Student: How does a binder grip a mostly helical surface where oily side chains lie among lysines, arginines and glutamates? The target is a bacterial ABM domain-containing protein, and the binder is a nanobody, numbered sequentially along its chain.

Target: MIKIVAKNMLKEGHKEKFIKLAEELIEKSRQEAGCISYGLFEDINDDSILTFIEEWEDKKAIEKHNNTEHFKRIIPLLAELRVDKESNLYKEI

Starting nanobody: QVQLQESGGGLVQPGGSLRLSCAASGYTFGVYFDNWVRQAPGEGREWVSGISADGSRTYYADSVKGRFTIARDNVKNTLYLLMDSLKSDDTAVYYCARMELDEETYDEEVYWGQGTQVTVSS

Predicted structure:
């Protein structure tokens, strides 16, 4: 199991559009083989930080995810709405 | 790092055609996927079309299917959008965008051009 934590620092005034685009990404990603969980979360101290928290069975599942039509189409649109991102991958010890 | 520059925009009558070009220069790490995205006045950006790096797979928004064709020439490092049967609703600034993906870290980076104006006016 690999956990991904992908923080997005949003441009001012773009939160609603980001969430709307993310809804499709989440729905389609949850239907992928090897997706354990996929969700979008708001930082409780800074509502301009929206974080994807994802769990995947293995690296092959992540590679397949990155090749999907919904990833390739939606990610550029999300990227336009953020000023910065930070993404980290974790395994359970 | 890749740099992208669009050209070929202009004024055209309804029913007309234009070909947009996006010249890519610099280097790209990992795998990538190229896109055309447009922005009409007062609206957010709308995805139009995408193409795989080798050109073998193409994708279109429903609003442009059958009218627009995405292509690439990897010898010239150039992405194209052939727009036929243009309508007033196609008036927008058109951007090319490259999504690069690091195969080891799975980080994505998206690079944008400066855009080219397409105006469809009767």
């Amino acid at each position: 199991m690999i956990k991904i934590v992908a923080k997005n620092m949003l441009k001012e005034g773009h939160k609603e559009k980001f969430i709307k685009l993310a809804e499709e990404l989440i729905e389609k990603s949850r239907q992928e083989a090897g997706c354990i969980s996929y969700g979008l979360f708001e930082d409780i101290n800074d509502d301009s930080i929206l974080t994807f928290i994802e769990e995947w069975e293995d690296k092959k599942a992540i590679e397949k995810h990155n090749n999907t039509e919904h990833f390739k189409r939606i990610i550029p649109l999300l990227a336009e709405l953020r000023v910065d991102k930070e993404s980290n991958l974790y395994k359970e010890i | 790092q890749v740099q992208l520059q669009e050209s070929g925009g202009g004024l055209v009558q309804p029913g007309g055609s234009l070909r947009l070009s996006c010249a890519a220069s610099g280097y790209t790490f990992g795998v990538y996927f190229d896109n055309w995205v447009r922005q009409a006045p007062g609206e957010g950006r709308e995805w139009v079309s995408g193409i795989s790096a080798d050109g073998s797979r193409t994708y279109y928004a429903d609003s442009v299917k059958g009218r627009f064709t995405i292509a690439r020439d990897n010898v010239k490092n150039t992405l194209y959008l052939l727009m036929d049967s243009l309508k007033s609703d196609d008036t927008a600034v058109y951007y090319c965008a490259r999504m690069e993906l690091d195969e080891e870290t799975y980080d994505e980076e998206v690079y944008w051009g400066q855009g080219t104006q397409v105006t469809v006016s009767s």

Tutor: It has to cover nonpolar patches without stranding charges away from water. Every structure and binding effect we discuss is computed, not measured.

Student: Binder Tyr106, in the CDR3 loop, touches target Lys59, Ile62, Glu63 and Leu89 and hydrogen-bonds to Glu63. True or false: p.Tyr106Arg would outperform the starting design.

Tutor: False, it is predicted to underperform. Arginine shifts to target Ile4, Phe71 and Leu89 and forms a salt bridge with Glu54, which apparently cannot replace the ring's packing.

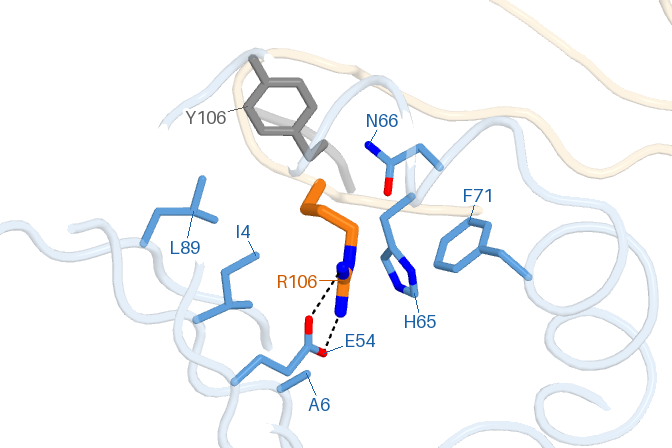
The p.Tyr106Arg substitution near target Ile4, Glu54, Phe71 and Leu89, with the old side chain gray, the new one orange and target residues blue. The close-ups each come from a single predicted structure, whose polar contacts are dashed; the discussion ignores those that don't recur across predictions.

Student: In CDR3, Met99 touches target Phe71, Lys72 and Ile75, Asp107 pairs with target Lys85, and Glu108 contacts target Ile75, Arg82 and Lys85. Is a candidate with p.Met99Glu, p.Asp107Met and p.Glu108Asp a weaker or stronger partner?

Tutor: Far weaker, by prediction. No reliable bound arrangement emerges. Putting charge against a nonpolar patch may hurt, but this candidate cannot separate the three effects.

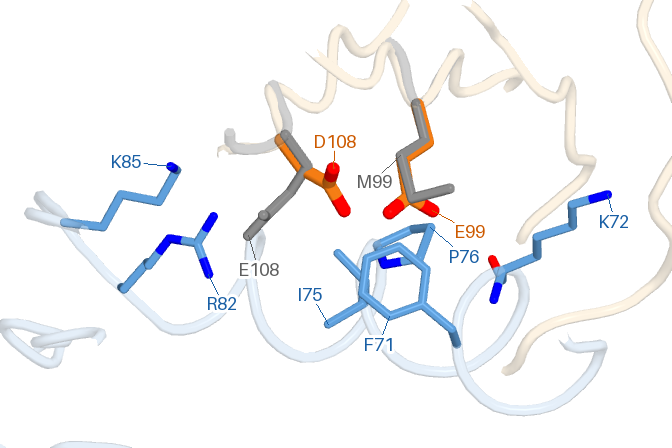
The p.Met99Glu and p.Glu108Asp substitutions, laid onto the earlier pose, near target Phe71, Ile75, Arg82 and Lys85.

Student: Back at binder Tyr106, beside target Lys59, Ile62, Glu63 and Leu89, tell me what p.Tyr106Met does to affinity.

Tutor: It lowers predicted affinity. Methionine retains only target Ile62 and Leu89, suggesting that a flexible chain covers this patch less well than a ring.

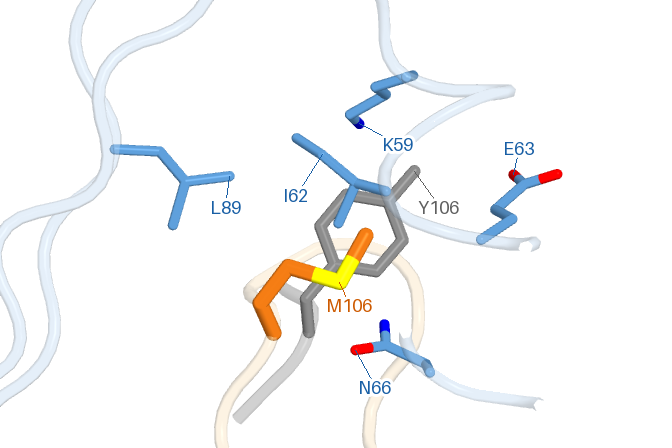
The p.Tyr106Met substitution near target Lys59, Ile62, Glu63 and Leu89.

Student: If we replace that same ring through p.Tyr106Asp, does the binder hold on any differently?

Tutor: Yes, its modelled hold is much weaker. Aspartate hydrogen-bonds to target Asn66 and touches Leu89, but is probably too short and polar for this patch.

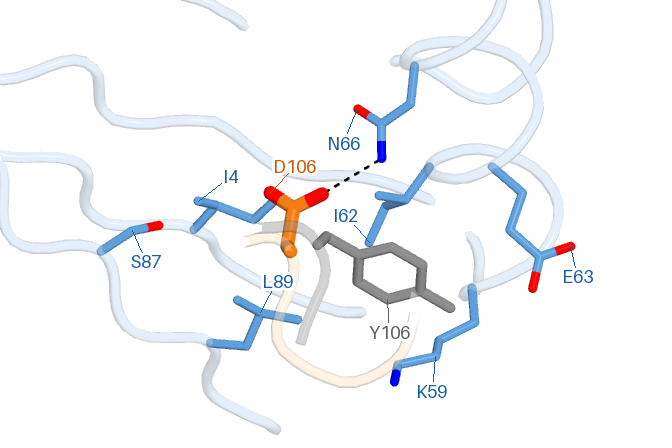
The p.Tyr106Asp substitution near target Ile62, Asn66 and Leu89.

Student: Binder Phe33, in CDR1, rests against target Lys72. Tell me if p.Phe33Gln compromises binding.

Tutor: Yes, predicted binding suffers. Glutamine still touches Lys72, and binder Tyr32 and Tyr59 gain hydrogen bonds, though Tyr59 leaves target Glu69. A ring may better suit the lysine's hydrocarbon stem.

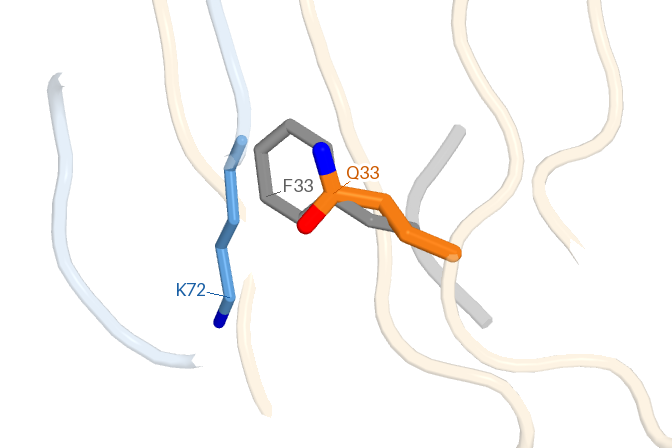
The p.Phe33Gln substitution beside target Lys72.

Student: CDR3's Leu101 touches target Asn66. What is your verdict on p.Leu101Ile: a help, a hindrance or neither?

Tutor: A predicted help, and it becomes the running best. Isoleucine keeps Asn66 and adds target Phe71, so branching nearer the backbone seems to improve nonpolar packing.

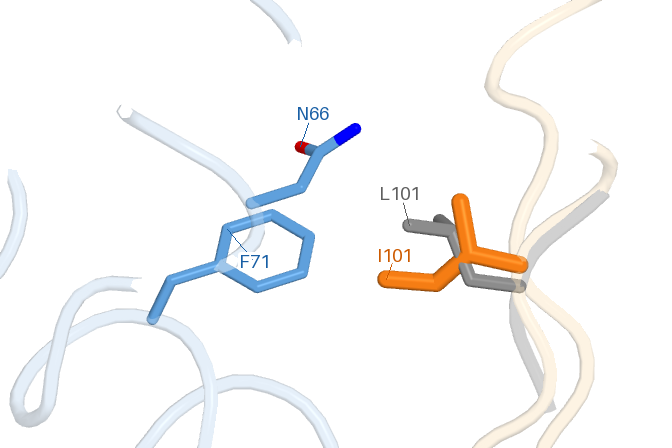
The p.Leu101Ile substitution near target Asn66 and Phe71.

Student: Binder Met99 starts out against target Phe71, Lys72 and Ile75. True or false: adding p.Met99Leu would outperform the running best.

Tutor: True, according to the prediction, and it is carried forward. Leucine touches target Phe71 and Lys72, while binder Val37 picks up target Leu77. The Ile75 contact goes, so the benefit may come from a less flexible side chain that costs less to hold still.

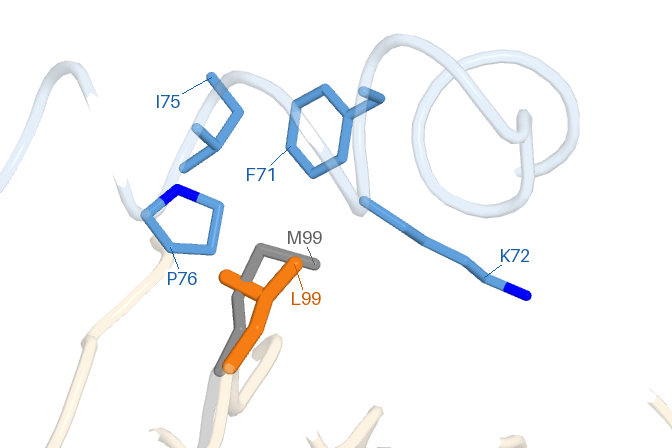
The p.Met99Leu substitution near target Phe71, Lys72 and Ile75.

Student: CDR3's Glu109 only grazes target Lys85. Does p.Glu109Asp make a weaker or stronger partner?

Tutor: Neither, as modelled, so the running best stays. Aspartate is just as peripheral, which probably explains the tie.

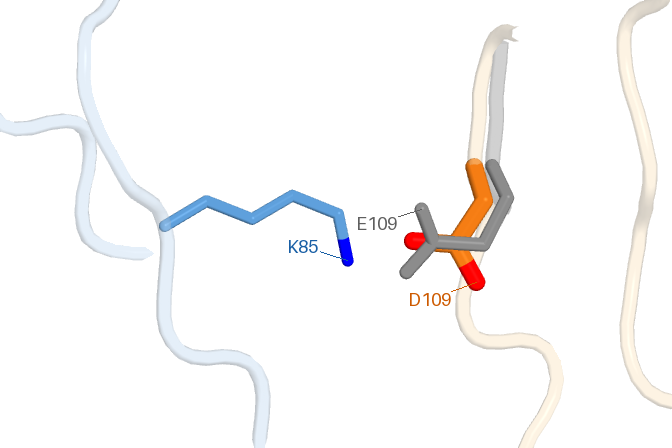
The p.Glu109Asp substitution beside target Lys85.

Student: With binder Phe33 lying against target Lys72, what does p.Phe33Glu do to affinity?

Tutor: It lowers computed affinity. Glutamate forms a salt bridge with Lys72, but binder Val37 and Tyr59 lose target Leu77 and Glu69, respectively. The charge pair seems worth less than the ring.

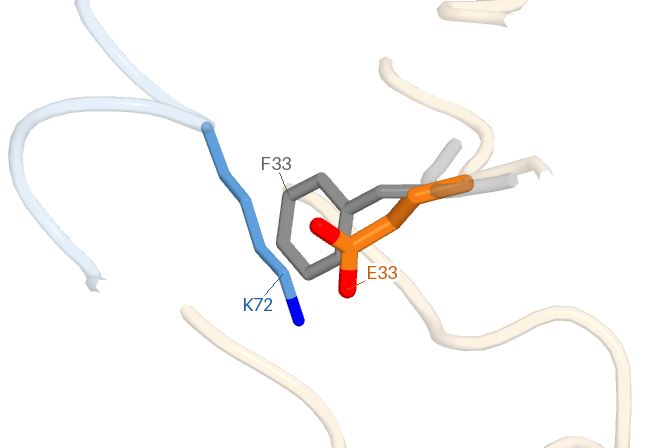
The p.Phe33Glu substitution beside target Lys72.

Student: And if we swap in p.Phe33Ile at that lysine contact, does the hold change?

Tutor: Yes, the predicted hold weakens greatly. Isoleucine still meets target Lys72, and binder Tyr59 gains a hydrogen bond to it, but the same Leu77 and Glu69 contacts disappear. Being hydrophobic is apparently not enough.

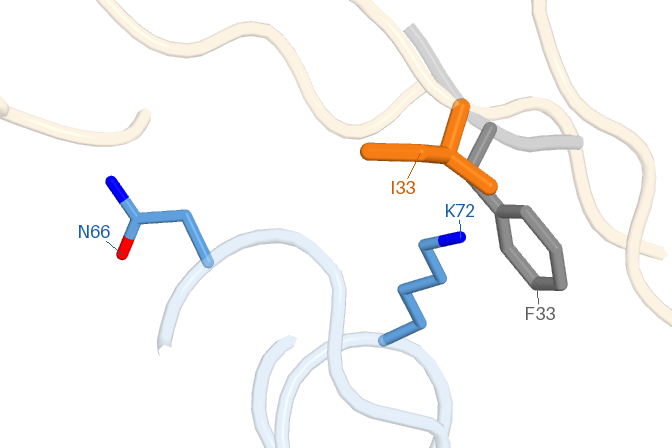
The p.Phe33Ile substitution near target Asn66 and Lys72.

Student: CDR3's Val110 sits against target Pro76 and Ala79. Does p.Val110Ile compromise binding?

Tutor: Yes, severely, in the prediction. Isoleucine touches the same residues, so the contacts don't explain it. Its extra carbon may crowd a tight spot.

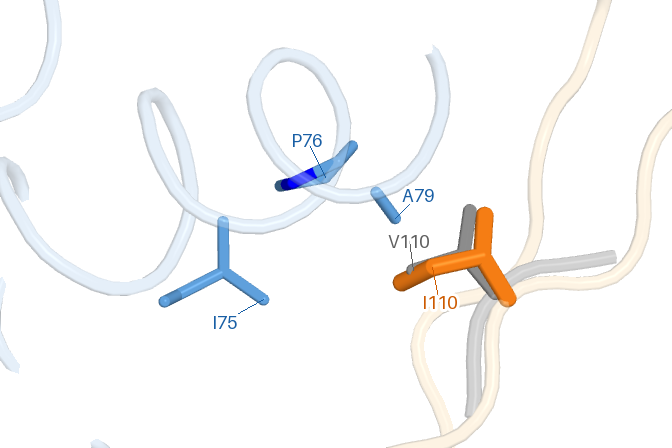
The p.Val110Ile substitution near target Ile75, Pro76 and Ala79.

Student: CDR1's Asn35 lightly brushes target Lys72 and Pro76. Is p.Asn35Glu a help, a hindrance or neither?

Tutor: Neither, really: predicted binding is similar, and it is not kept. Glutamate only skims those residues and target Arg73, probably too loosely to matter. Binder Val37 loses target Leu77, and binder Arg45 its salt bridge to target Glu80, without evident net cost.

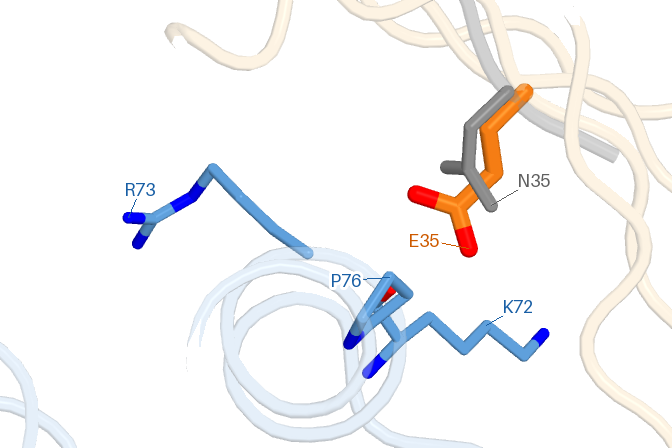
The p.Asn35Glu substitution near target Lys72, Arg73 and Pro76.

Student: Take binder Val110 again, on target Pro76 and Ala79. True or false: p.Val110Ala would outperform the running best.

Tutor: False, it is expected to underperform. Alanine loses Ala79 and binder Trp47 loses target Leu77, although binder Leu99 gains target Ile75 and Pro76. With larger and smaller side chains both disfavored, valine seems to match the space.

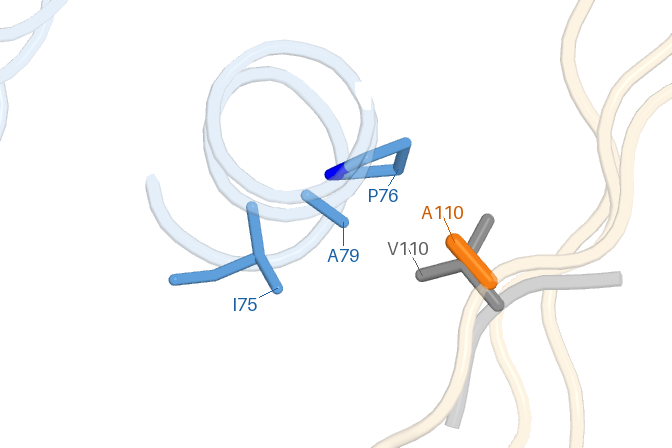
The p.Val110Ala substitution near target Ile75, Pro76 and Ala79.

Student: CDR2's Arg57 has no lasting target contact. Binder Tyr106 covers target Lys59, Ile62, Glu63 and Leu89, while binder Glu108 meets target Ile75, Arg82 and Lys85. Do p.Arg57Glu, p.Tyr106Phe and p.Glu108Asp together make a weaker or stronger partner?

Tutor: Stronger, by prediction, and all three enter the running best. Glu57 forms a salt bridge with target Lys72. Phe106 preserves the ring's packing without the hydrogen bond. Asp108 touches target Phe71, pairs with Arg82 and Lys85, and keeps a backbone hydrogen bond to Lys85. Binder Val37 loses target Leu77. Better charge pairing may contribute, but no single substitution can take the credit.

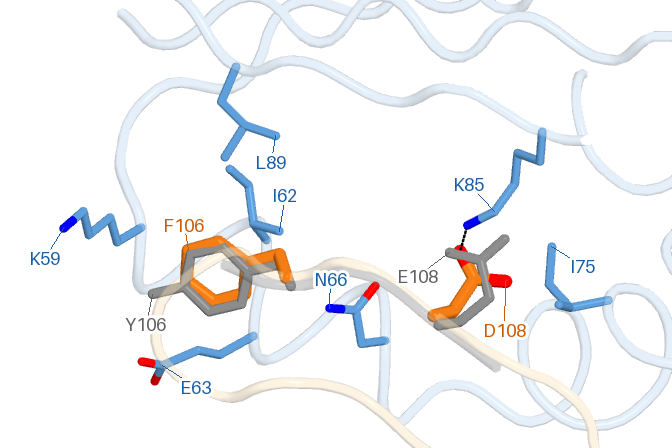
The p.Tyr106Phe and p.Glu108Asp substitutions near target Ile62, Glu63, Ile75, Lys85 and Leu89.

Student: Binder Phe33 still leans on target Lys72. Tell me what p.Phe33Leu does to affinity.

Tutor: It sharply lowers predicted affinity. Leucine maintains that contact, while binder Asp108 loses target Phe71. Those changes hardly explain so large a drop, but every replacement here lacks a flat aromatic face, which may be what matters.

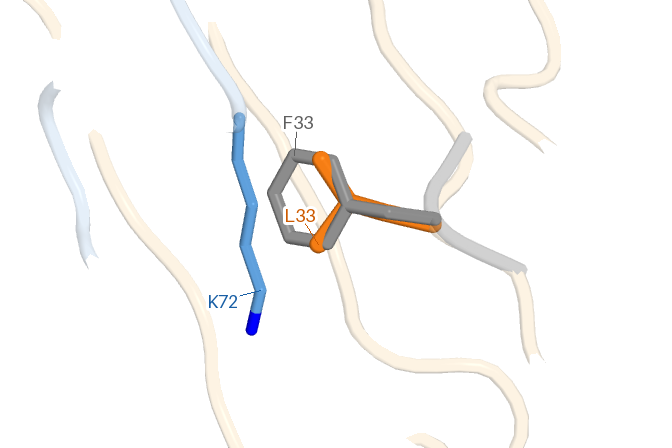
The p.Phe33Leu substitution beside target Lys72.

Student: Binder Asp108 engages target Phe71, Arg82 and Lys85. If we swap back with p.Asp108Glu, does the binder hold on differently?

Tutor: Not really; the modelled hold is about the same, so aspartate stays. Glutamate touches target Ile75 and Lys85 and pairs with Arg82. This suggests the earlier joint gain comes from p.Arg57Glu, p.Tyr106Phe or both.

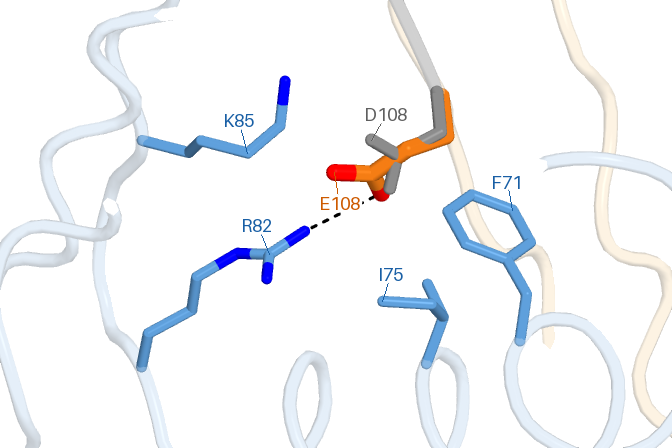
The p.Asp108Glu substitution near target Phe71, Ile75, Arg82 and Lys85.

Student: Given that aspartate's salt bridges to target Arg82 and Lys85, tell me if p.Asp108Asn compromises binding.

Tutor: No, predicted binding is intact, and the running best is unchanged. Asparagine retains only the backbone hydrogen bond to Lys85. The salt bridges may barely repay the cost of drawing their charges out of water.

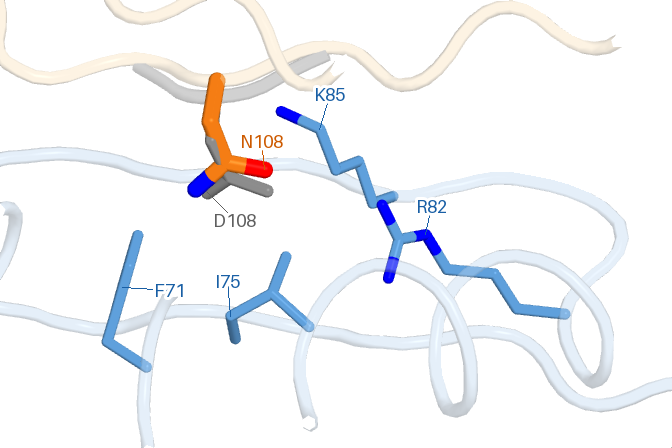
The p.Asp108Asn substitution near target Phe71, Ile75, Arg82 and Lys85.

Student: Which design is best overall?

Tutor: The one carrying p.Arg57Glu, p.Met99Leu, p.Leu101Ile, p.Tyr106Phe and p.Glu108Asp. It is predicted to bind far better than the start, with a confidently modelled interface.

Its sequence: QVQLQESGGGLVQPGGSLRLSCAASGYTFGVYFDNWVRQAPGEGREWVSGISADGSETYYADSVKGRFTIARDNVKNTLYLLMDSLKSDDTAVYYCARLEIDEETFDDEVYWGQGTQVTVSS

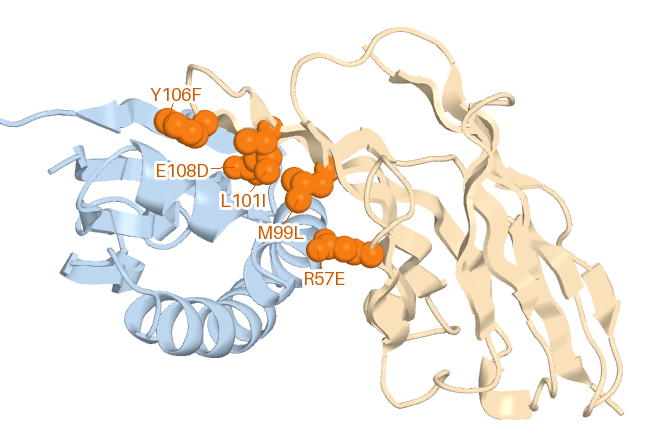
The whole final complex, with the target pale blue, the binder pale orange and side chains that differ from the start as orange spheres.

Student: So what does this target want from a binder?

Tutor: The predictions favor closely fitted nonpolar side chains: binder Leu99 and Ile101 around target Phe71, an aromatic ring at binder position 106 against target Ile62 and Leu89, binder Phe33 on target Lys72, and binder Val110 against target Pro76 and Ala79. An acid at binder position 57 may help, though its effect is not isolated. The binder's framework residues Arg45, Trp47 and Trp112 also make contact, but their importance is untested.

Binder positions 35, 108 and 109 tolerate the polar substitutions tried. The predictions argue against resizing Val110 or giving up the rings at positions 33 and 106, even for a new salt bridge or hydrogen bond.